Side-chain changes in a minibinder against an AbrB/MazE/SpoVT family protein

The target is an AbrB/MazE/SpoVT family DNA-binding domain-containing protein from an Anaerolineae bacterium.

Target sequence: MYNEDGYKMAAPSYSITQVKVYNGGFVIPAHIRKRYGIEPGSTVTFVGVDDCIYLLPPIPEEVLRKWQSLEGEEAVQMARELVETYEWKAVNL

Starting binder sequence: NENEDSREVLQETFMMVRYGDQPFYVFIVIEHIREKGKDFIEATITIRHNGKTTTRILTIPLNGSEAEQHQKLSTLAMEETEKTVEEIANQ

Backbone model:
């Protein structure tokens, strides 16, 4: 979306969105989908650790395979590292 | 039908967006409205800028699943928001 030199609406500085959960999921808000390039067929990663739910971008398969071979506290610590390592990147549109 | 008229909130979004260096405070509510036996999904967009409030309303029929129509209207509401912010900024 744009129509003039030098200006267009920037991505939100912050947003808070509540959505209804439907059987099988929930709608990712459009401003989030647009900012991070989330489209039909995209993958997202849910990580549950420390009584929190984190939504992350796709994690490389080889990283997930290494995590799957861990047990106990090592697996918990790796989950925390995934949350700290994998951040969403805004797309240039 | 179980209830004659009803209104259920599907989504509420609060955000601040900038156009140039000017802030716009945006509130979007998406609702499932049942009125006289008919079902609609409606987005109400409220934009506050320089103490003035502008409202836009979009309505689509419920001719698919609620989730599908919610997803579609979420997209349309954001497009309308972008258009409206631009219109206000260029006044």
């Amino acid at each position: 979306m744009y129509n003039e030199d030098g200006y267009k609406m920037a991505a939100p500085s912050y947003s808070i969105t509540q959505v209804k959960v439907y059987n099988g999921g929930f709608v990712i808000p459009a401003h989030i989908r647009k900012r991070y390039g989330i489209e039909p067929g995209s993958t997202v990663t849910f990580v549950g650790v420390d009584d929190c739910i984190y939504l992350l971008p796709p994690i490389p398969e080889e990283v997930l395979r290494k995590w799957q071979s861990l047990e106990g506290e090592e697996a918990v610590q790796m989950a925390r590292e995934l949350v700290e390592t994998y951040e969403w990147k805004a797309v240039n549109l | 039908n179980e209830n004659e008229d009803s209104r259920e909130v599907l989504q509420e979004t609060f955000m601040m967006v900038r156009y140039g260096d000017q802030p716009f405070y945006v509130f979007i509510v998406i609702e499932h409205i049942r009125e006289k036996g008919k079902d609609f999904i409606e987005a109400t967009i409220t934009i506050r800028h320089n103490g003035k409030t502008t409202t836009r309303i979009l309505t689509i029929p419920l001719n698919g699943s609620e989730a599908e129509q919610h997803q579609k209207l979420s997209t349309l509401a954001m497009e309308e928001t972008e258009k409206t912010v631009e219109e206000i900024a260029n006044q």

All structures and outcomes here came from computation, not from measurement.

Mutant 1. Binder glutamine 11, which lay against target Thr17 and Val19 from the first strand, was changed to arginine. In a word, the prediction was worse. No reliable pose emerged, so new contacts could not be read. A longer, charged side chain may have suited this partly nonpolar spot poorly.

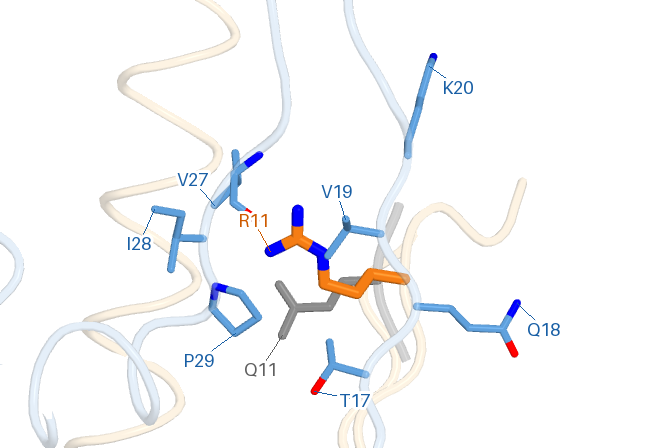
Glutamine 11 to arginine, overlaid on the parent's pose near target Thr17 and Val19, with the old side chain gray, the new one orange and target residues blue. Only one of the repeated predictions is pictured each time, with dashes for its possible hydrogen bonds; some don't hold up in repeat predictions, and the text doesn't count them.

Mutant 2. Binder methionine 16 became tryptophan, lysine 83 arginine and asparagine 90 leucine. Only Met16 had steadily touched the target, pairing its backbone with Ser13 and Tyr14 and resting on Tyr14. Predicted recognition was intact, and the parent stayed. Trp16 kept these contacts and also leaned on target Ser13, while the other two still made none. Backbone pairing can survive a new side chain, which probably explains the tolerance.

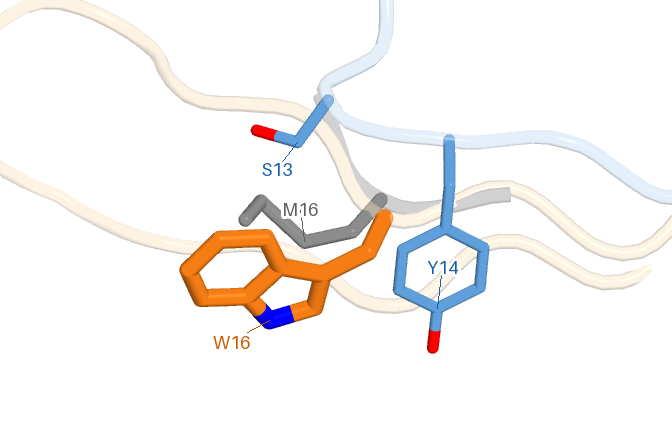
Methionine 16 to tryptophan, beside target Ser13 and Tyr14.

Mutant 3. Binder glutamate 86, a helix residue without lasting target contact, was changed to lysine. The mutant was expected to bind more weakly than the parent, and it could not be placed with confidence. The contacts did not explain this, though reversing a charge can disturb longer-range electrostatics or the binder's own helix.

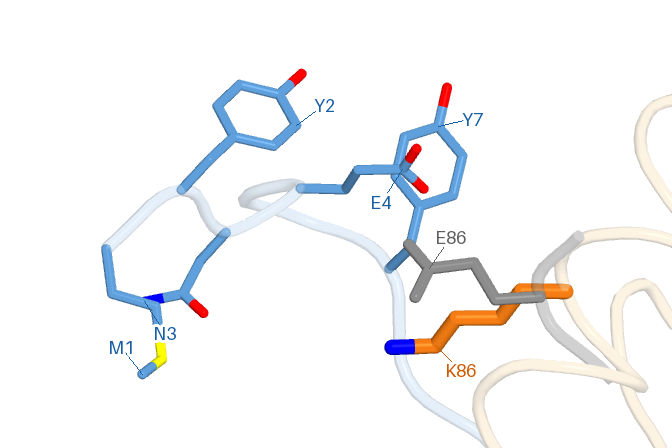
Glutamate 86 to lysine, with target Met1, Tyr2, Asn3, Glu4 and Tyr7.

Mutant 4. Binder alanine 67, which touched target Tyr22 from the helix, was changed to methionine. The mutant outperformed the parent in the prediction and replaced it. Met67 reached target Gly25 and Phe26 as well as Tyr22, and binder Leu10 now packed against target Lys20. The long, flexible, nonpolar side chain probably covered loop surface that a methyl group could not reach.

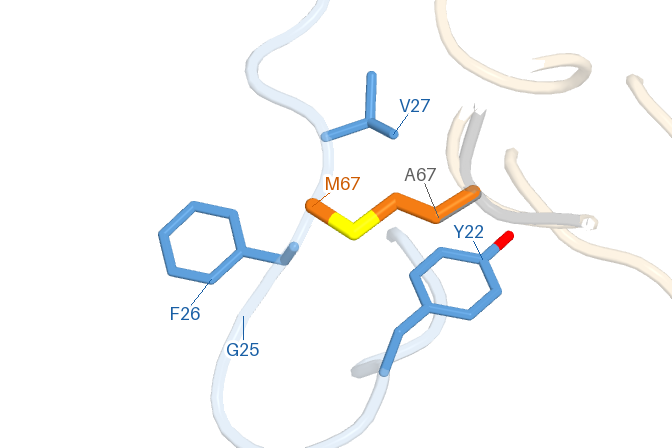
Alanine 67 to methionine, among target Tyr22, Gly25, Phe26 and Val27.

Mutant 5. Binder glutamate 8 became arginine, glutamate 12 isoleucine and methionine 67 asparagine. Glu8 had formed a salt bridge with target Lys20, Glu12 had paired its backbone with target Gln18, and Met67 had covered the Tyr22 loop. With these changes, the modelled interaction was severely undermined, leaving no trustworthy pose. A positive charge near Lys20 or the loss of methionine's nonpolar reach could have contributed, but no change was isolated.

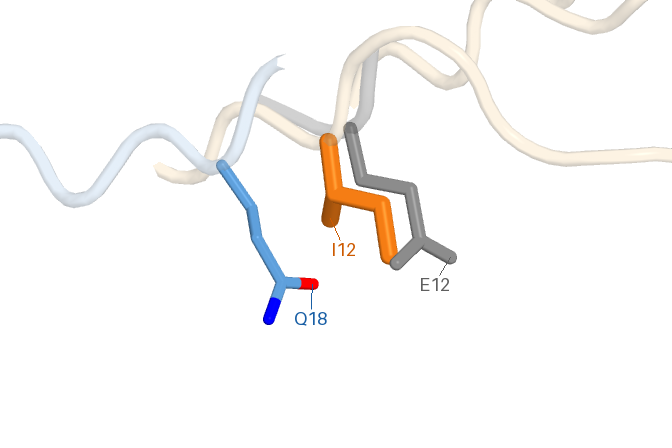
Glutamate 12 to isoleucine, beside target Gln18.

Mutant 6. Binder methionine 16 became arginine, glutamine 71 alanine and methionine 78 tryptophan. On the target, Met16 had lain along Ser13 and Tyr14, Gln71 against Val27 and Arg33, and Met78 against His31. The computed verdict was better, and this mutant became the parent. Arg16 added a hydrogen bond and packing with target Ser13, while Ala71 still touched Val27 and hydrogen-bonded to Arg33 through its own backbone. Trp78 spread across target Met9, Ala30 and His31, and binder Thr13 gained packing on target Thr17. A broad ring plausibly suited that wide patch, though the credit belonged to the set.

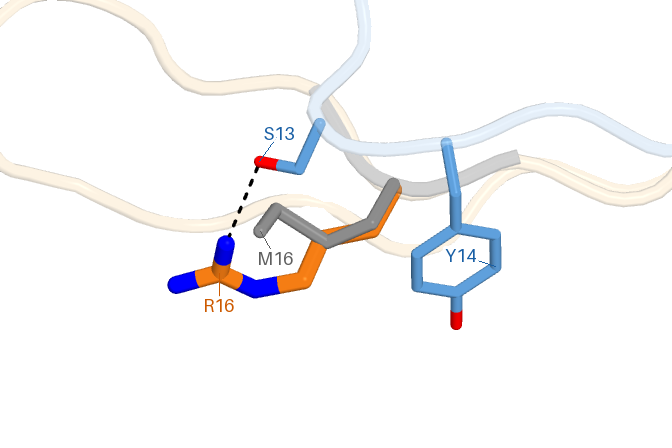
Methionine 16 to arginine, beside target Ser13 and Tyr14.

Mutant 7. Binder arginine 16 became isoleucine, valine 17 threonine and alanine 71 leucine. Their target partners had been Ser13 and Tyr14 for Arg16, Met9 and Pro12 for Val17, and Val27 and Arg33 for Ala71. Predicted recognition was far poorer, with no dependable pose. Isoleucine lacks a side-chain hydrogen-bond donor, and leucine may have crowded the helix contact, but the cause remained unresolved.

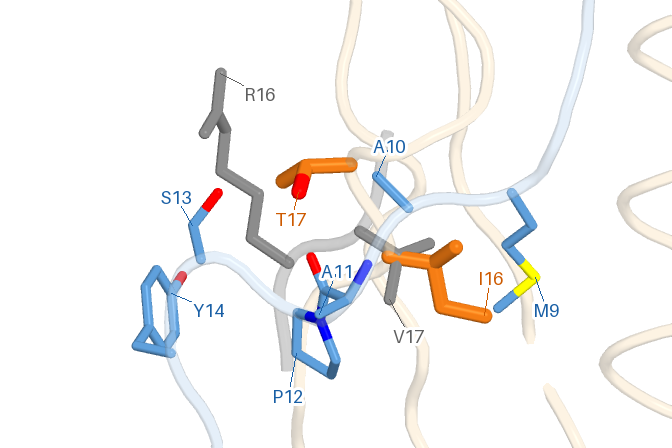
Arginine 16 to isoleucine and valine 17 to threonine, overlaid on the parent's pose along target Met9 to Tyr14.

Mutant 8. Binder glutamine 11 became phenylalanine, arginine 18 leucine and serine 74 leucine. Gln11 had rested on target Thr17 and Val19, Arg18 had paired its backbone with target Ala10, and Ser74 had hydrogen-bonded to the backbone of target Ala30. Binding was expected to be far weaker than the parent's, and the complex was uncertain. Losing serine's small hydroxyl side chain was one possible cause, and extra bulk at position 11 another.

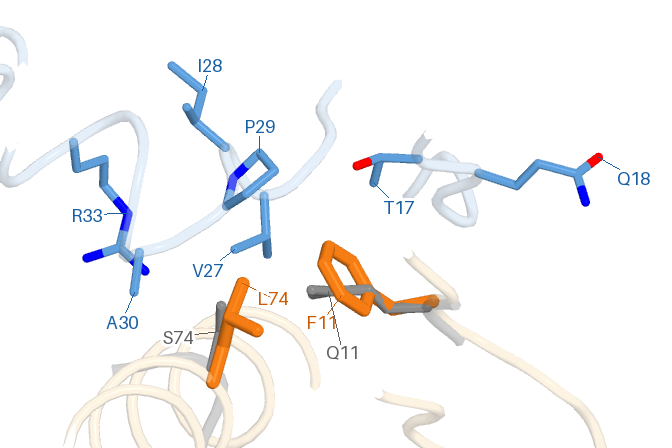
Glutamine 11 to phenylalanine and serine 74 to leucine, near target Thr17, Val27, Ala30 and Arg33.

Mutant 9. Binder glutamate 12 became threonine, tyrosine 25 phenylalanine and histidine 70 valine. Glu12 had paired with target Gln18, and Tyr25 had only grazed target Tyr14. His70 had touched target Val19, Tyr22 and Val27 and hydrogen-bonded to Tyr22. In the model, the mutant underperformed the parent. Thr12 and Phe25 behaved like their predecessors, but Val70 reached only Val27. Binder Glu66 gained a hydrogen bond to Tyr22, and Arg16 lost one to target Ser13. The short, nonpolar valine was the likeliest culprit, though it was not tested alone.

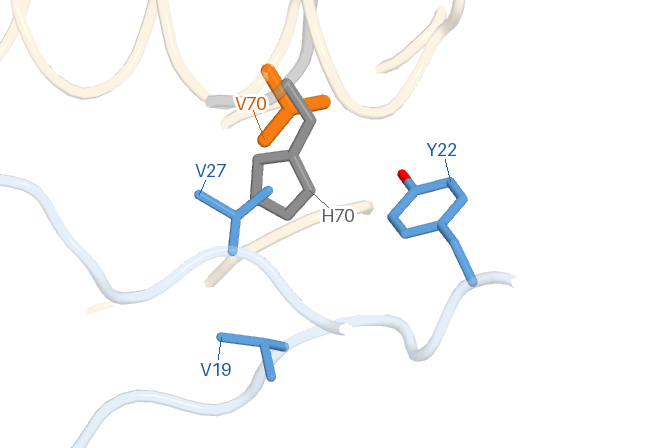
Histidine 70 to valine, near target Val19, Tyr22 and Val27.

Mutant 10. Binder histidine 70, with those same contacts, was changed to phenylalanine alone. The predicted interaction was weakened. Phe70 touched target Tyr22 and Val27 but lost Val19 and the hydrogen bond. Binder Glu66 bonded to Tyr22 instead, Met67 reached Val27, and Ser74 replaced Ala71 in bonding to target Arg33. A ring alone was not enough, which suggested that histidine's polar nitrogens mattered.

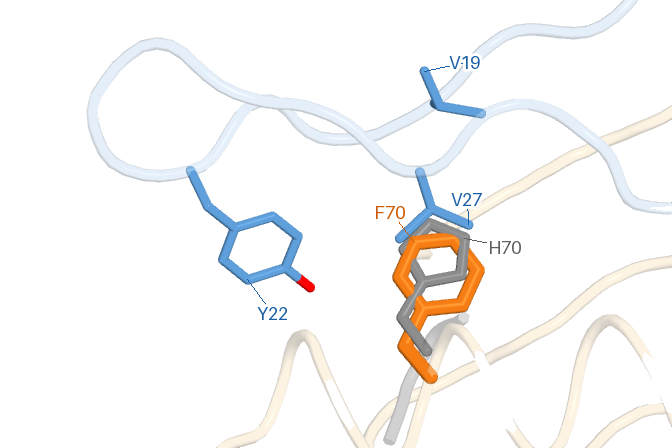
Histidine 70 to phenylalanine, near target Val19, Tyr22 and Val27.

Mutant 11. Binder glutamates 8 and 82 became aspartate, and glutamate 66 became alanine. Glu8 and Glu66 had formed salt bridges with target Lys20, and Glu82 with target Lys34. The prediction came out worse. All three bridges vanished, and binder His70 lost target Val19, although Ala66 still touched target Tyr22 and Asp82 target Met9. Aspartate keeps the charge but is one carbon shorter, so it probably could not reach the lysines. Which loss mattered most was unclear.

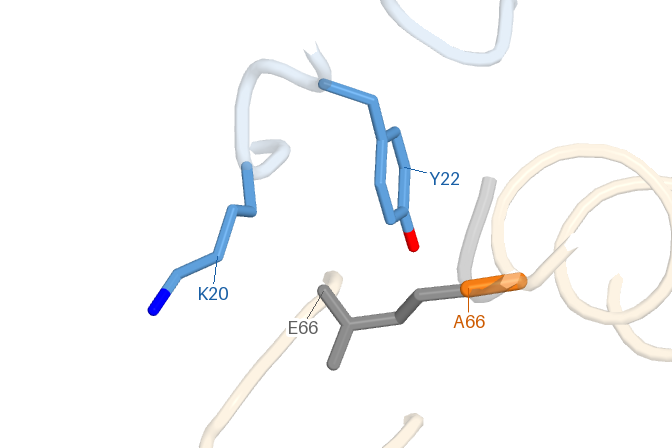
Glutamate 66 to alanine, beside target Lys20 and Tyr22.

Mutant 12. Binder threonine 13 became phenylalanine, arginine 16 methionine and glycine 20 tyrosine. Thr13 had hydrogen-bonded to target Thr17, Arg16 had engaged target Ser13 and Tyr14, and Gly20 had brushed target Tyr7 and Lys8 from a loop. Modelled recognition was much poorer, and no pose was convincing. Methionine had been accommodated at position 16 before, so suspicion fell more on the two new rings, one displacing a hydroxyl and the other a flexible glycine.

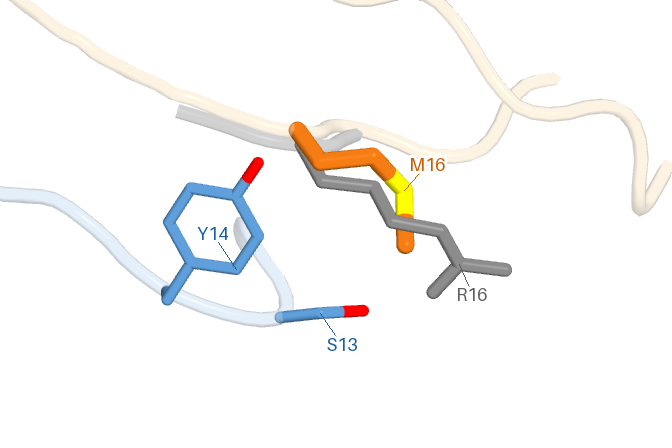
Arginine 16 to methionine, beside target Ser13 and Tyr14.

Mutant 13. Binder glutamate 12 became threonine, phenylalanine 14 leucine and tryptophan 78 methionine. The first two had paired their backbones with target Gln18 and Ile16, and Trp78 had covered target Met9, Ala30 and His31. Weaker binding than the parent's was predicted. Both pairings survived, but Met78 missed Ala30, and binder Arg16 lost its backbone bond to target Tyr14. This was consistent with a preference for a broad side chain at 78, without proving it.

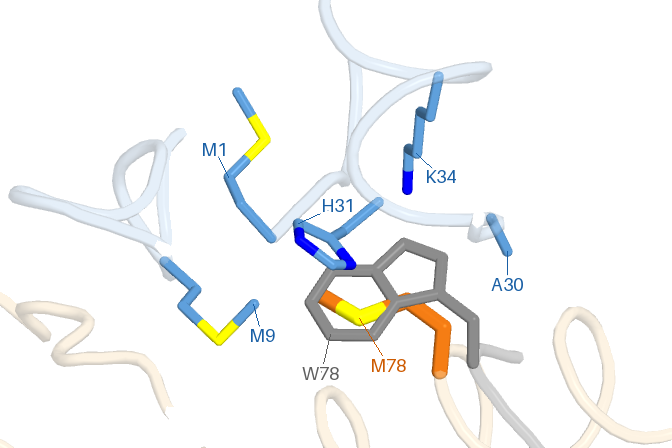
Tryptophan 78 to methionine, near target Met9, Ala30, His31 and Lys34.

Mutant 14. Binder methionine 15 became phenylalanine, arginine 16 valine and histidine 70 phenylalanine. Met15 had nestled against target Pro12, Ser15 and His31, Arg16 along Ser13 and Tyr14, and His70 against Val19, Tyr22 and Val27. The mutant fell far below the parent in the prediction and gave no credible pose. Phe70 alone had cost less, so the rigid ring at 15 or the short, branched valine at 16 probably added to the damage.

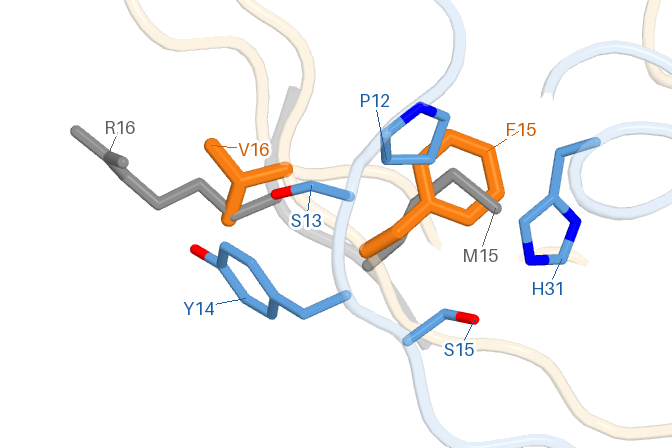
Methionine 15 to phenylalanine and arginine 16 to valine, near target Pro12, Ser13, Tyr14, Ser15 and His31.

Mutant 15. Binder valine 17 became glutamine, arginine 18 glutamate and phenylalanine 27 arginine. Val17 had touched target Met9 and Pro12, Arg18 had paired its backbone with target Ala10, and Phe27 had made no persistent target contact. The computed interaction was strengthened, and the mutant became the parent. Gln17 kept Met9 and traded Pro12 for a hydrogen bond to the Ala10 backbone. Glu18 kept its pairing and added a hydrogen bond to target Ser13. Arg27 stayed clear of the target, and binder His70 lost target Val19. The new polar contacts may have secured this end of the strand, although their effects were not separated.

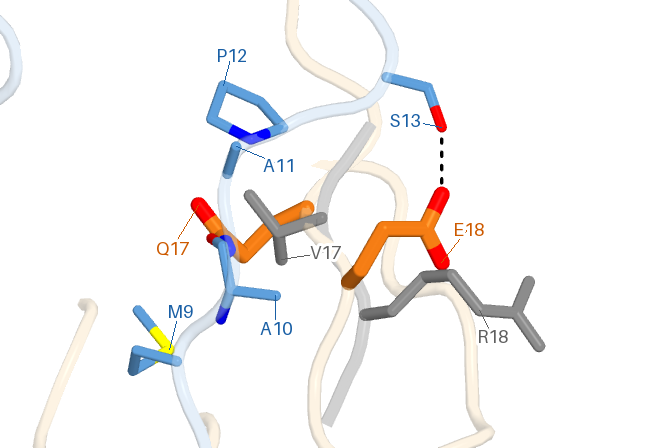
Valine 17 to glutamine and arginine 18 to glutamate, along target Met9 to Ser13.

Mutant 16. Binder glutamate 8, which lay against target Lys20 in a salt bridge, was changed to serine. The predicted effect was roughly neutral, and the parent was retained. Ser8 made no lasting target contact. This bridge appeared dispensable, perhaps because binder Glu66 also paired with Lys20.

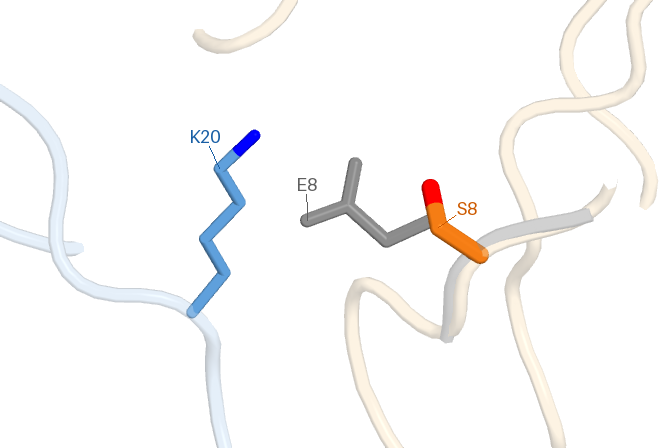
Glutamate 8 to serine, near target Lys20.

The best design was mutant 15, predicted to be far better than the start, with a confidently modelled interface. It carried Arg16, Gln17, Glu18, Arg27, Met67, Ala71 and Trp78.

Final binder sequence: NENEDSREVLQETFMRQEYGDQPFYVRIVIEHIREKGKDFIEATITIRHNGKTTTRILTIPLNGSEMEQHAKLSTLAWEETEKTVEEIANQ

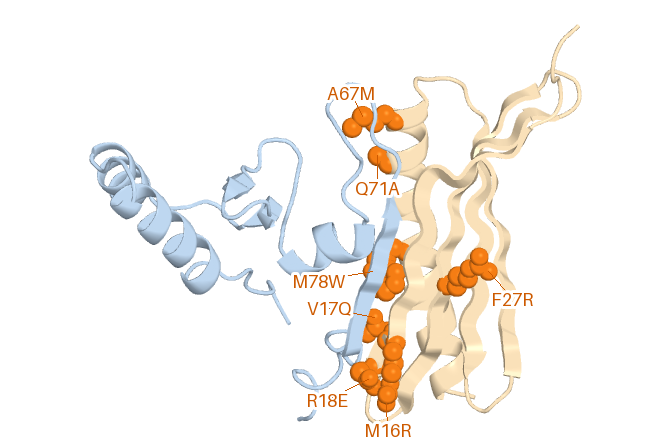
The final complex, with the target pale blue, the binder pale orange and side chains that differ from the start as orange spheres.

The predictions favor a binder whose residues 10 to 20 pair, backbone to backbone, with target Lys20 to Lys8. Along that strand they favor glutamine at 11, threonine at 13, methionine at 15, a long side chain at 16, and hydrogen-bonding partners at 17 and 18 for target Ala10 and Ser13.

On the binder helix, they favor a long nonpolar side chain at 67 for the target's Tyr22 loop, histidine at 70, small residues at 71 and 74, and a broad ring at 78 over target Met9, Ala30 and His31. Glutamates at 66 and 82 reach the target's lysines, whereas the one at 8 appears optional.

The single changes to avoid are arginine at 11, phenylalanine at 70 and lysine at 86. Shortened acids, short branched residues at 16, and added bulk at 13, 15, 20, 71 or 74 also fared poorly in the predictions, but only in combination, so those cautions are less certain.